# Designing an antibody Fv against TusB

Target, protein TusB from Buchnera aphidicola subsp. Baizongia pistaciae: MLHILMRSPFETNMVLLMNMLESVDDILMLQNSVVLALKNNVFLNKILSYSVSMYALKQDLCARGILDNISPNVNVIGYNRFVDLTVKHKQQMSW

Starting Fv: VH: QVQLVQSGAEVKKPGASVKVSCKASGYSFTLSSTHWVRQAPGQGLEWMGRINTFEGETKYAPRLQDRVTMTRDTSTSTVYMELSSLRSEDTAVYYCARHLNINGYKYYYWGQGTTVTVSS VL: DVVMTQSPLSLPVTLGQPASISCKSSQSFQYSNGNYYVNWFQQRPGQSPRRLIYEGRPDGSGVPDRFSGSGSGTDFTLKISRVEAEDVGVYYCMQLVQSPYTFGQGTRLEIK

Co-folded model of the target and the binder:
């Protein structure tokens, strides 16, 4: 399943999200959710411990001025990779 | 450089318990999950459960949930699997497998296996 | 529980020839193309298992390109384009969609 995050962690049910994660799932961070990708973010480290792949859209990181502070464990992607993720997963859930 | 080293072979009697250790090195211990998989002699692989090492959250196979306990010790980077009320059917090689995300890639590393023999 | 059924259970193959191993799930993984939810493992004699196929393609841990995975719905296939002597061992499919995660029974590949 592809989990698409758009809102800040404070506006998202992060506990429910983590309870739904399976090893094959991908997480795509768009808009305000890209703050999860910051180095040493506690939510990030917790999600990474489920061994899911995390992706953040470069344009949204740049728009918020945080690109240089992103964890190396997050894949920074452009629109082509964003499209590839949506094709890869038949089922998607917005948070 | 990621390594998983398991404790040595054990011989147990029916009704006893066994605790197998799995020591991790070469990556942050708390940024991973550890799975346990067993293989009876001449048989296939059976998933037993996993432990998330960040907070110690566990998920067990329903068939084993009443007898299996997984714990971790972050100070020694070690995961433990304890199986109680042993039966002859529990004779197997027990593997730990560490599921990691490194630079956005998913990796799966296996321990060397721990032979547990349950005999009367 | 999701049951994974492999066929054949024993697969004698001539060196240099293709090989194919089937794995069928007891339920459809409708939420994906299937390959994202099925991993393939190889266990050489006397060794721990290793992952061969992740998301339908060879694992980045040095797995040769001659290994590939395909499938959808309930039907999944591991293919070896040209069997080499080092390919001897037991092959397992594994589903990762629903806990408890489950393996196929294994397919023993041997050289004729």
């Amino acid at each position: 399943m592809l989990h698409i995050l758009m809102r800040s962690p404070f506006e998202t049910n992060m506990v429910l999200l983590m309870n739904m994660l399976e090893s094959v799932d991908d997480i795509l961070m768009l808009q305000n959710s890209v703050v999860l990708a910051l180095k040493n973010n506690v939510f990030l480290n917790k999600i990474l411990s489920y061994s899911v792949s995390m992706y953040a859209l470069k344009q949204d990181l740049c728009a918020r001025g945080i690109l240089d502070n992103i964890s190396p464990n997050v894949n920074v992607i452009g629109y082509n990779r964003f499209v590839d993720l949506t094709v890869k997963h038949k089922q998607q859930m917005s948070w | 450089q990621v390594q998983l080293v398991q404790s040595g072979a054990e011989v147990k009697k029916p009704g006893a318990s066994v605790k197998v250790s799995c020591k991790a090195s070469g990556y942050s211990f708390t940024l991973s999950s550890t799975h346990w998989v067993r293989q009876a002699p001449g048989q296939g692989l059976e998933w037993m459960g996993r432990i998330n090492t960040f907070e110690g959250e566990t998920k067990y196979a329903p068939r084993l949930q009443d007898r299996v306990t997984m714990t971790r010790d972050t100070s020694t980077s070690t995961v433990y699997m304890e199986l109680s009320s042993l039966r002859s059917e529990d004779t197997a090689v027990y593997y730990c497998a560490r599921h990691l995300n490194i630079n956005g890639y998913k990796y799966y590393y296996w321990g060397q296996g721990t032979t547990v023999t349950v005999s009367s | 529980d999701v049951v994974m059924t492999q066929s054949p259970l024993s697969l004698p193959v001539t060196l240099g020839q293709p090989a194919s191993i089937s794995c069928k799930s007891s339920q459809s993984f409708q939420y994906s193309n299937g390959n994202y939810y099925v991993n393939w493992f190889q266990q050489r004699p006397g060794q721990s298992p290793r992952r061969l196929i992740y998301e339908g393609r060879p694992d980045g841990s040095g797995v040769p390109d001659r290994f590939s995975g395909s499938g959808s719905g309930t039907d999944f296939t591991l293919k070896i384009s040209r069997v080499e002597a080092e390919d001897v061992g037991v092959y397992y499919c594994m589903q990762l969609v629903q806990s408890p995660y489950t393996f196929g029974q294994g397919t023993r590949l041997e050289i004729k």

At the start, the heavy chain covers target N45 to V52, the end of a helix and the following loop, and also reaches target S23 and N75. The light chain meets target M1, E22, V24 and K88. Binder residues are marked heavy or light, and numbering is sequential along each chain. All structures and binding changes come from computational prediction, and none was measured in the lab. Each candidate is built on, and compared with, the best design so far, called the working design.

Candidate 1. Under heavy L31H + light Y54E, predicted affinity holds steady. In CDR-H1, histidine rests against target N45 as leucine did, while light position 54, in the framework, makes no lasting target contact in either form. Neither edit is kept.

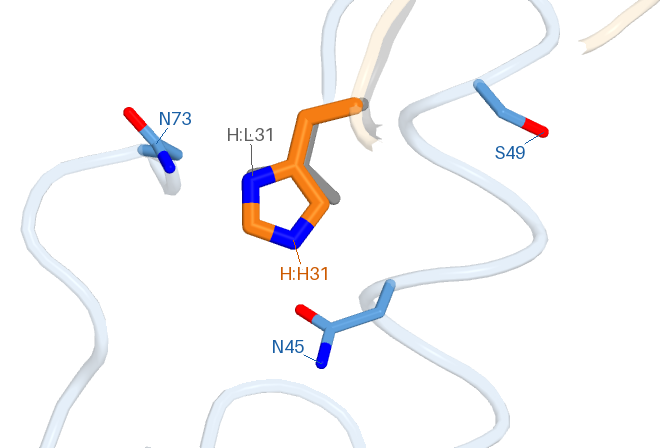
Heavy L31H near target N45, S49 and N73, with the old side chain gray, the new one orange and target residues blue. Each close-up shows one of several predicted models, with close polar atoms joined by dashes; only those that persist from model to model count as bonds in the text.

Candidate 2. Heavy N52A + light Y31L amounts to a large predicted improvement. In CDR-H2, alanine gives up a hydrogen bond to target S49 but packs against both S49 and Y50, suggesting that a small side chain fits this helix end better. Light position 31, in CDR-L1, only grazes the target before and after. Elsewhere, light L96 and Y101 gain contacts with target S23. Both edits enter the working design, and neither can be credited alone.

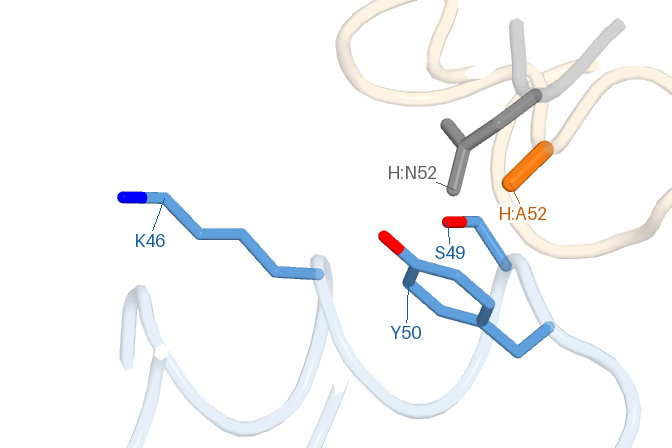
Heavy N52A with target K46, S49 and Y50.

Candidate 3. When introduced, heavy S33G + light S32G has no predicted effect on binding. Heavy G33 loses serine's side-chain hydrogen bond to target S51 but keeps the backbone bonds to target S49 and S51. Light G32 still bonds to target V87, now through its own backbone. Backbone bonding may be why glycine is tolerated. Both serines stay.

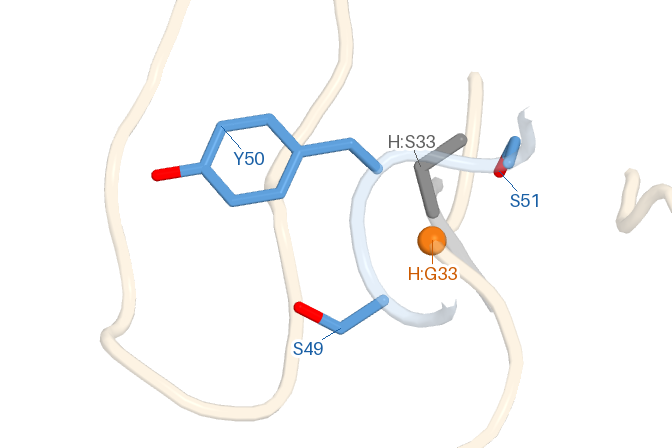
Heavy S33G with target S49, Y50 and S51.

Candidate 4. With heavy L31D + heavy G104L, modelled association is disfavored relative to the working design. Heavy L31 packs against target N45 and L48, whereas the charged aspartate, which is costly to bury, only skims that surface. In CDR-H3, heavy L104 replaces a backbone hydrogen bond to target N75 with packing. Either edit could be responsible, and both are dropped.

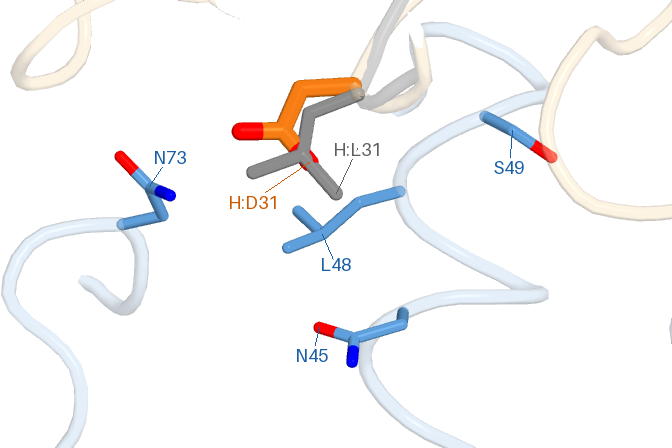
Heavy L31D with target N45, L48, S49 and N73.

Candidate 5. Heavy L31Q probably makes a worse binder, by prediction. Glutamine still touches target L48 and forms hydrogen bonds to target N45 and N73, but no longer packs against N45. Such bonds compete with water and apparently do not repay the lost packing. Leucine stays.

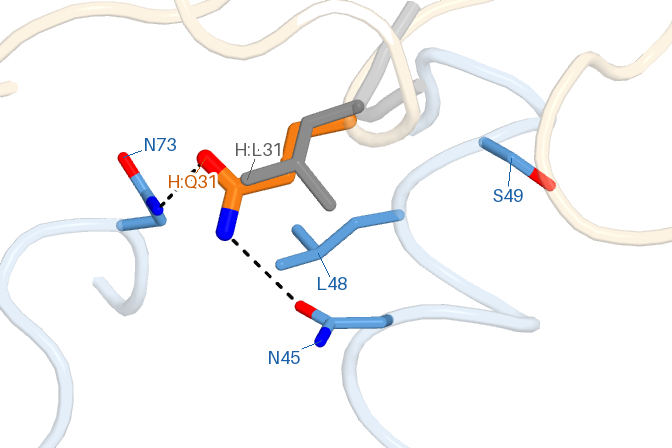
Heavy L31Q with target N45, L48, S49 and N73.

Candidate 6. This candidate carries light L96E and is predicted to outperform the working design. Both side chains lie against target S23 from CDR-L3, and the only new contact is a hydrogen bond from heavy Y27 to target N73. The local contacts do not explain the gain. The edit is carried forward.

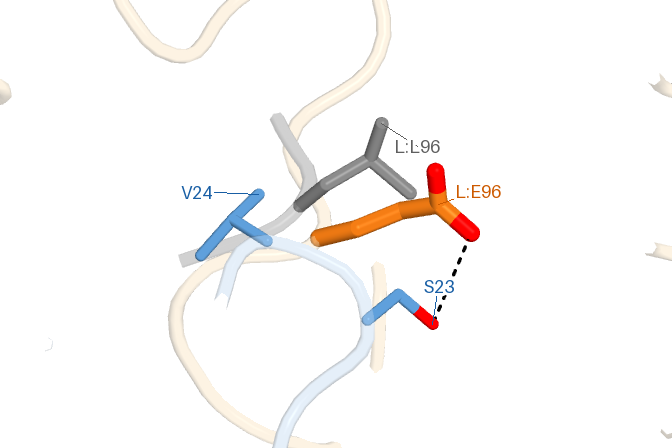
Light L96E with target S23 and V24.

Candidate 7. Under heavy T53D + heavy N103Y, computed affinity stays level. Heavy position 53 scarcely reaches target S49 either way. The tyrosine turns a glancing contact into packing against target P72 and N73. Meanwhile heavy L31 shifts its packing from target N45 to N73, and heavy S33 loses a hydrogen bond to target S51, so gains and losses may cancel. Neither edit is kept.

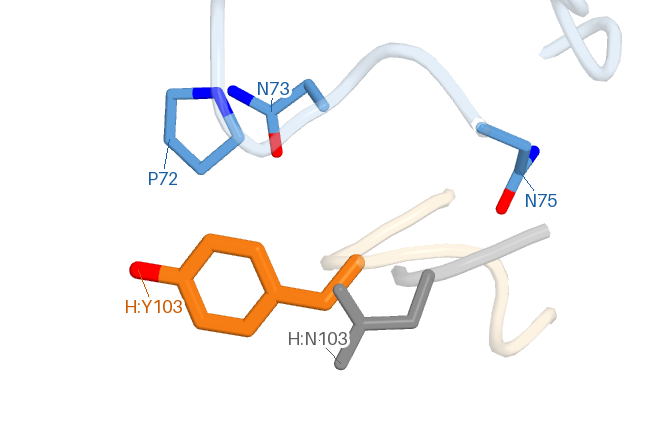
Heavy N103Y with target P72, N73 and N75.

Candidate 8. Heavy L31Q + light N35Y is a predicted setback. Glutamine again gives up packing against target N45 while bonding to target N73. In CDR-L1, light N35 has no stable contact, whereas tyrosine bonds to target D84 and leans on target K88. The result resembles that of heavy L31Q alone, and the pair is dropped.

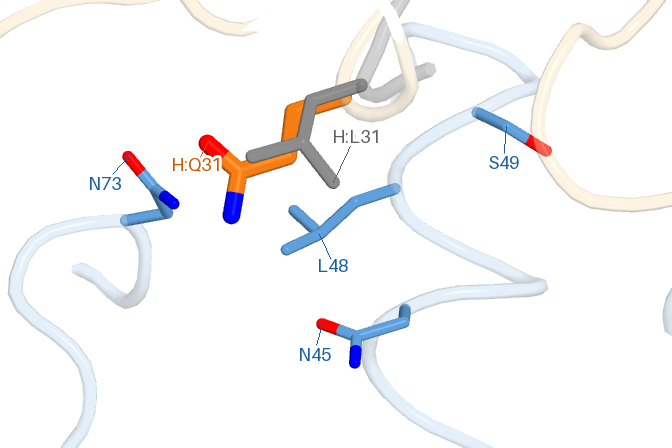
Heavy L31Q with target N45, L48, S49 and N73.

Candidate 9. Introducing heavy L31I + heavy F54Y leaves predicted binding unchanged. Isoleucine keeps leucine's packing against target N45 and L48, and tyrosine keeps phenylalanine's against target N45 and K46. Preserving aliphatic and aromatic character, respectively, seems sufficient. The working design stays as it is.

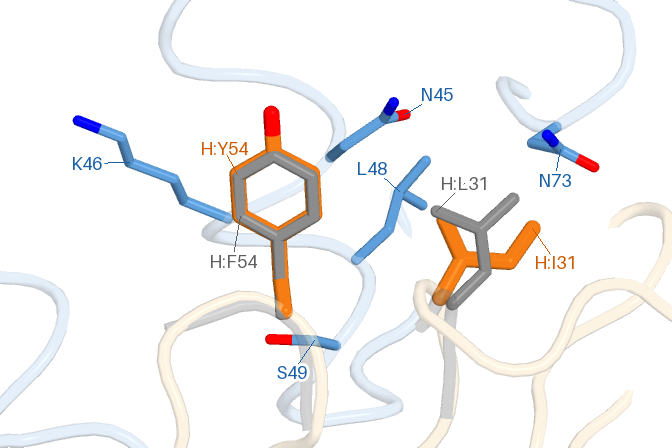
Heavy L31I + heavy F54Y with target N45, K46, L48, S49 and N73.

Candidate 10. With light N35Y, modelled association is slightly disfavored. Where asparagine makes no lasting contact, tyrosine bonds to target R81 and D84 and packs against target D84 and K88. However, heavy K106 loses its bond to the target S23 backbone and sits near the like charge of target K88, and both heavy L31 and light L31 lose packing. These costs may outweigh the new contacts. The edit is dropped.

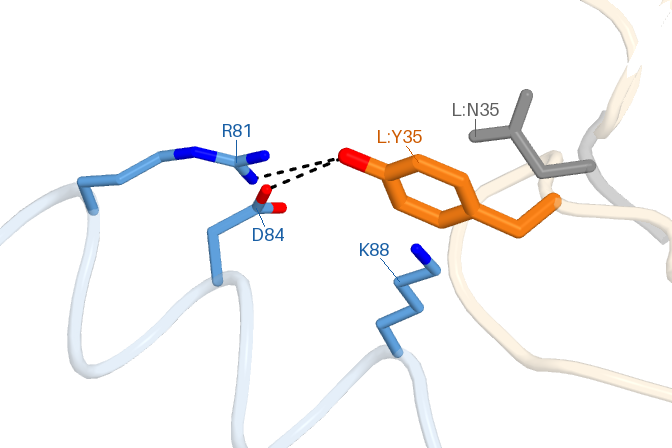
Light N35Y with target R81, D84 and K88.

Candidate 11. Heavy N103T is probably a neutral change, as computed. Asparagine only brushes target P72 and N75, and threonine makes no persistent contact, so there seems little to lose here. The edit is not kept.

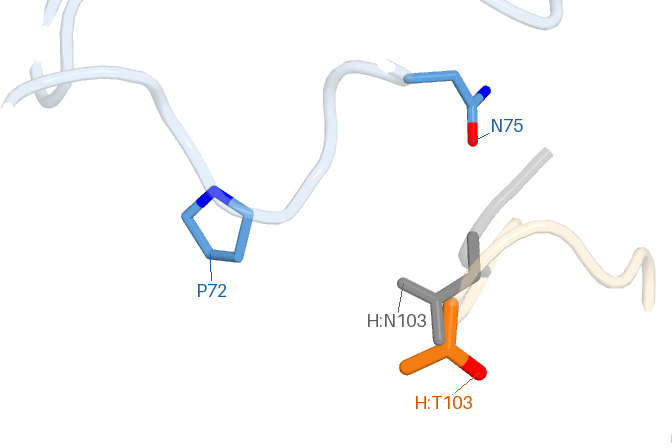
Heavy N103T with target P72 and N75.

Candidate 12. This candidate carries heavy E57I + heavy N101V and is expected to bind better than the working design. In CDR-H2, isoleucine has less contact with target Y50 than glutamate had. In CDR-H3, valine gives up packing and a hydrogen bond with target S53, keeps target S51 and adds target V52. A nonpolar match between the valines may help, though the edits are not tested separately. Both are carried forward.

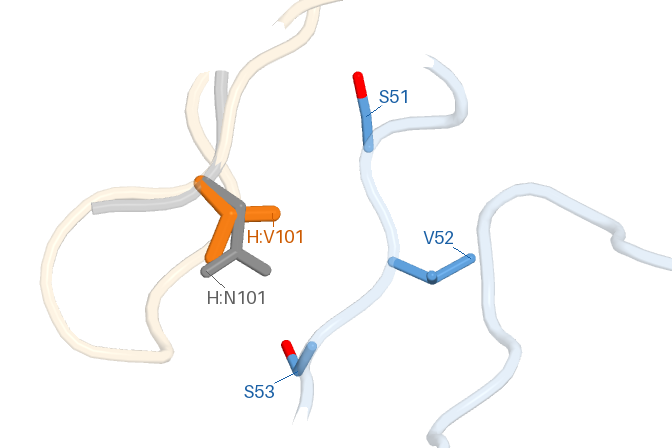
Heavy N101V with target S51, V52 and S53.

Candidate 13. Under light N33K + light E96L, predicted affinity holds steady. Light N33 packs against target K88, while lysine loses contact, perhaps through charge repulsion. The restored light L96 trades glutamate's hydrogen bond to target S23, present in this working design, for a backbone bond with target V24. Neither edit is kept.

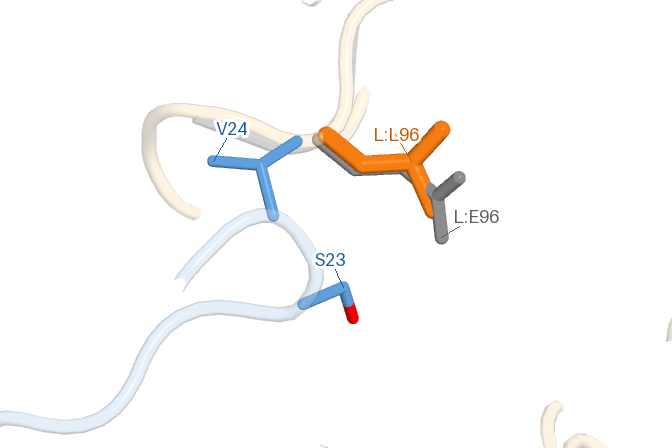
Light E96L with target S23 and V24.

Candidate 14. Heavy L31D + light N33K is a large predicted setback. Aspartate again reduces the packing against target N45 and L48 to fleeting contact, and light position 33 moves from target K88 to V87. Heavy H99, V101 and G104 also lose contacts. Earlier candidates make the aspartate the likelier cause, although it is never tested alone. Both edits are dropped.

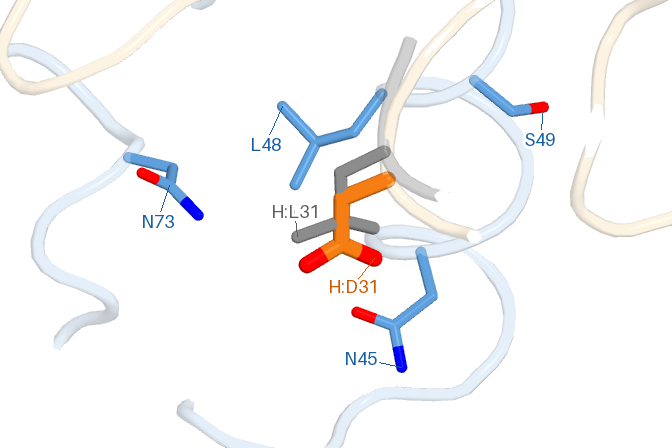
Heavy L31D with target N45, L48, S49 and N73.

Candidate 15. Introduced alone, light E96L has no predicted effect on binding. Leucine keeps the packing against target S23, and again a backbone bond with target V24 replaces the hydrogen bond to S23. Glutamate's earlier advantage may therefore depend on the surrounding sequence. Light E96 stays.

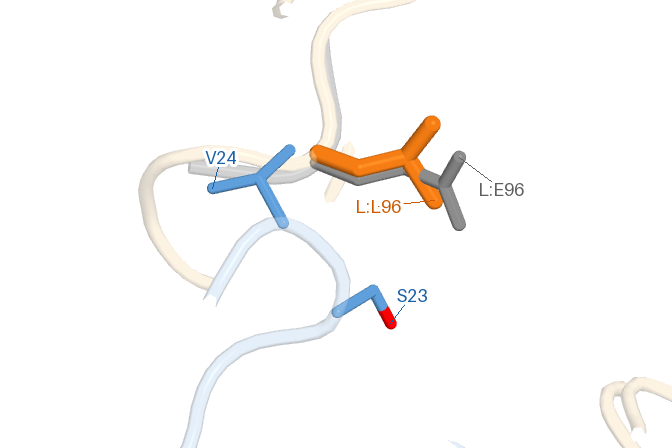
Light E96L with target S23 and V24.

The best design overall is candidate 12, which carries heavy N52A + heavy E57I + heavy N101V + light Y31L + light L96E. It is predicted to bind far better than the start, with a confidently modelled interface.

Final Fv: VH: QVQLVQSGAEVKKPGASVKVSCKASGYSFTLSSTHWVRQAPGQGLEWMGRIATFEGITKYAPRLQDRVTMTRDTSTSTVYMELSSLRSEDTAVYYCARHLVINGYKYYYWGQGTTVTVSS VL: DVVMTQSPLSLPVTLGQPASISCKSSQSFQLSNGNYYVNWFQQRPGQSPRRLIYEGRPDGSGVPDRFSGSGSGTDFTLKISRVEAEDVGVYYCMQEVQSPYTFGQGTRLEIK

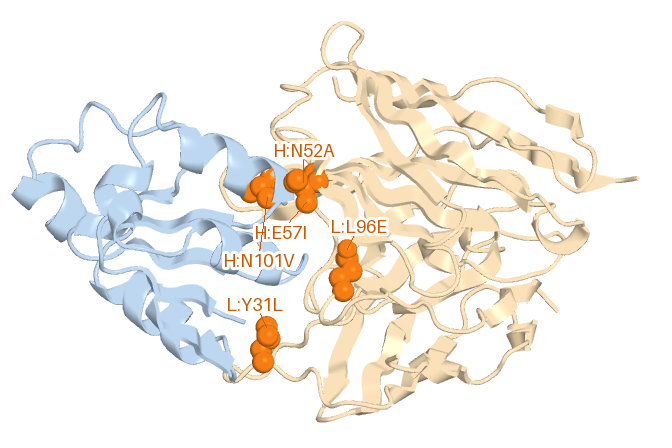
The whole final complex, with the target pale blue, the binder pale orange and side chains that differ from the start as orange spheres.

Along the target helix, the predictions favor close packing. Heavy position 31 suits a side chain that can lie against target N45: leucine does, and isoleucine and histidine are tolerated in paired edits. The favored design also has an aromatic ring at heavy 54 against target N45 and K46, a small alanine at heavy 52 against target S49 and Y50, and valine at heavy 101 against target S51 and V52. The alanine shares its credit with light L31, and the valine with heavy I57.

Polar contacts carry much of the remaining modelled interface. Heavy S33, H99 and G104 make backbone hydrogen bonds along target S49 to S53, and light Y101 bonds to target E22 and S23. Opposite charges pair heavy E55 with target K46, heavy K59 with target E22, heavy K106 with target D26, and light E55 with target K88. Heavy 103 appears permissive, and light 96 accepts glutamate or leucine in the final design. The predictions argue against glutamine, and probably aspartate, at heavy 31, and mildly against tyrosine at light 35, where new contacts come with the loss of existing ones.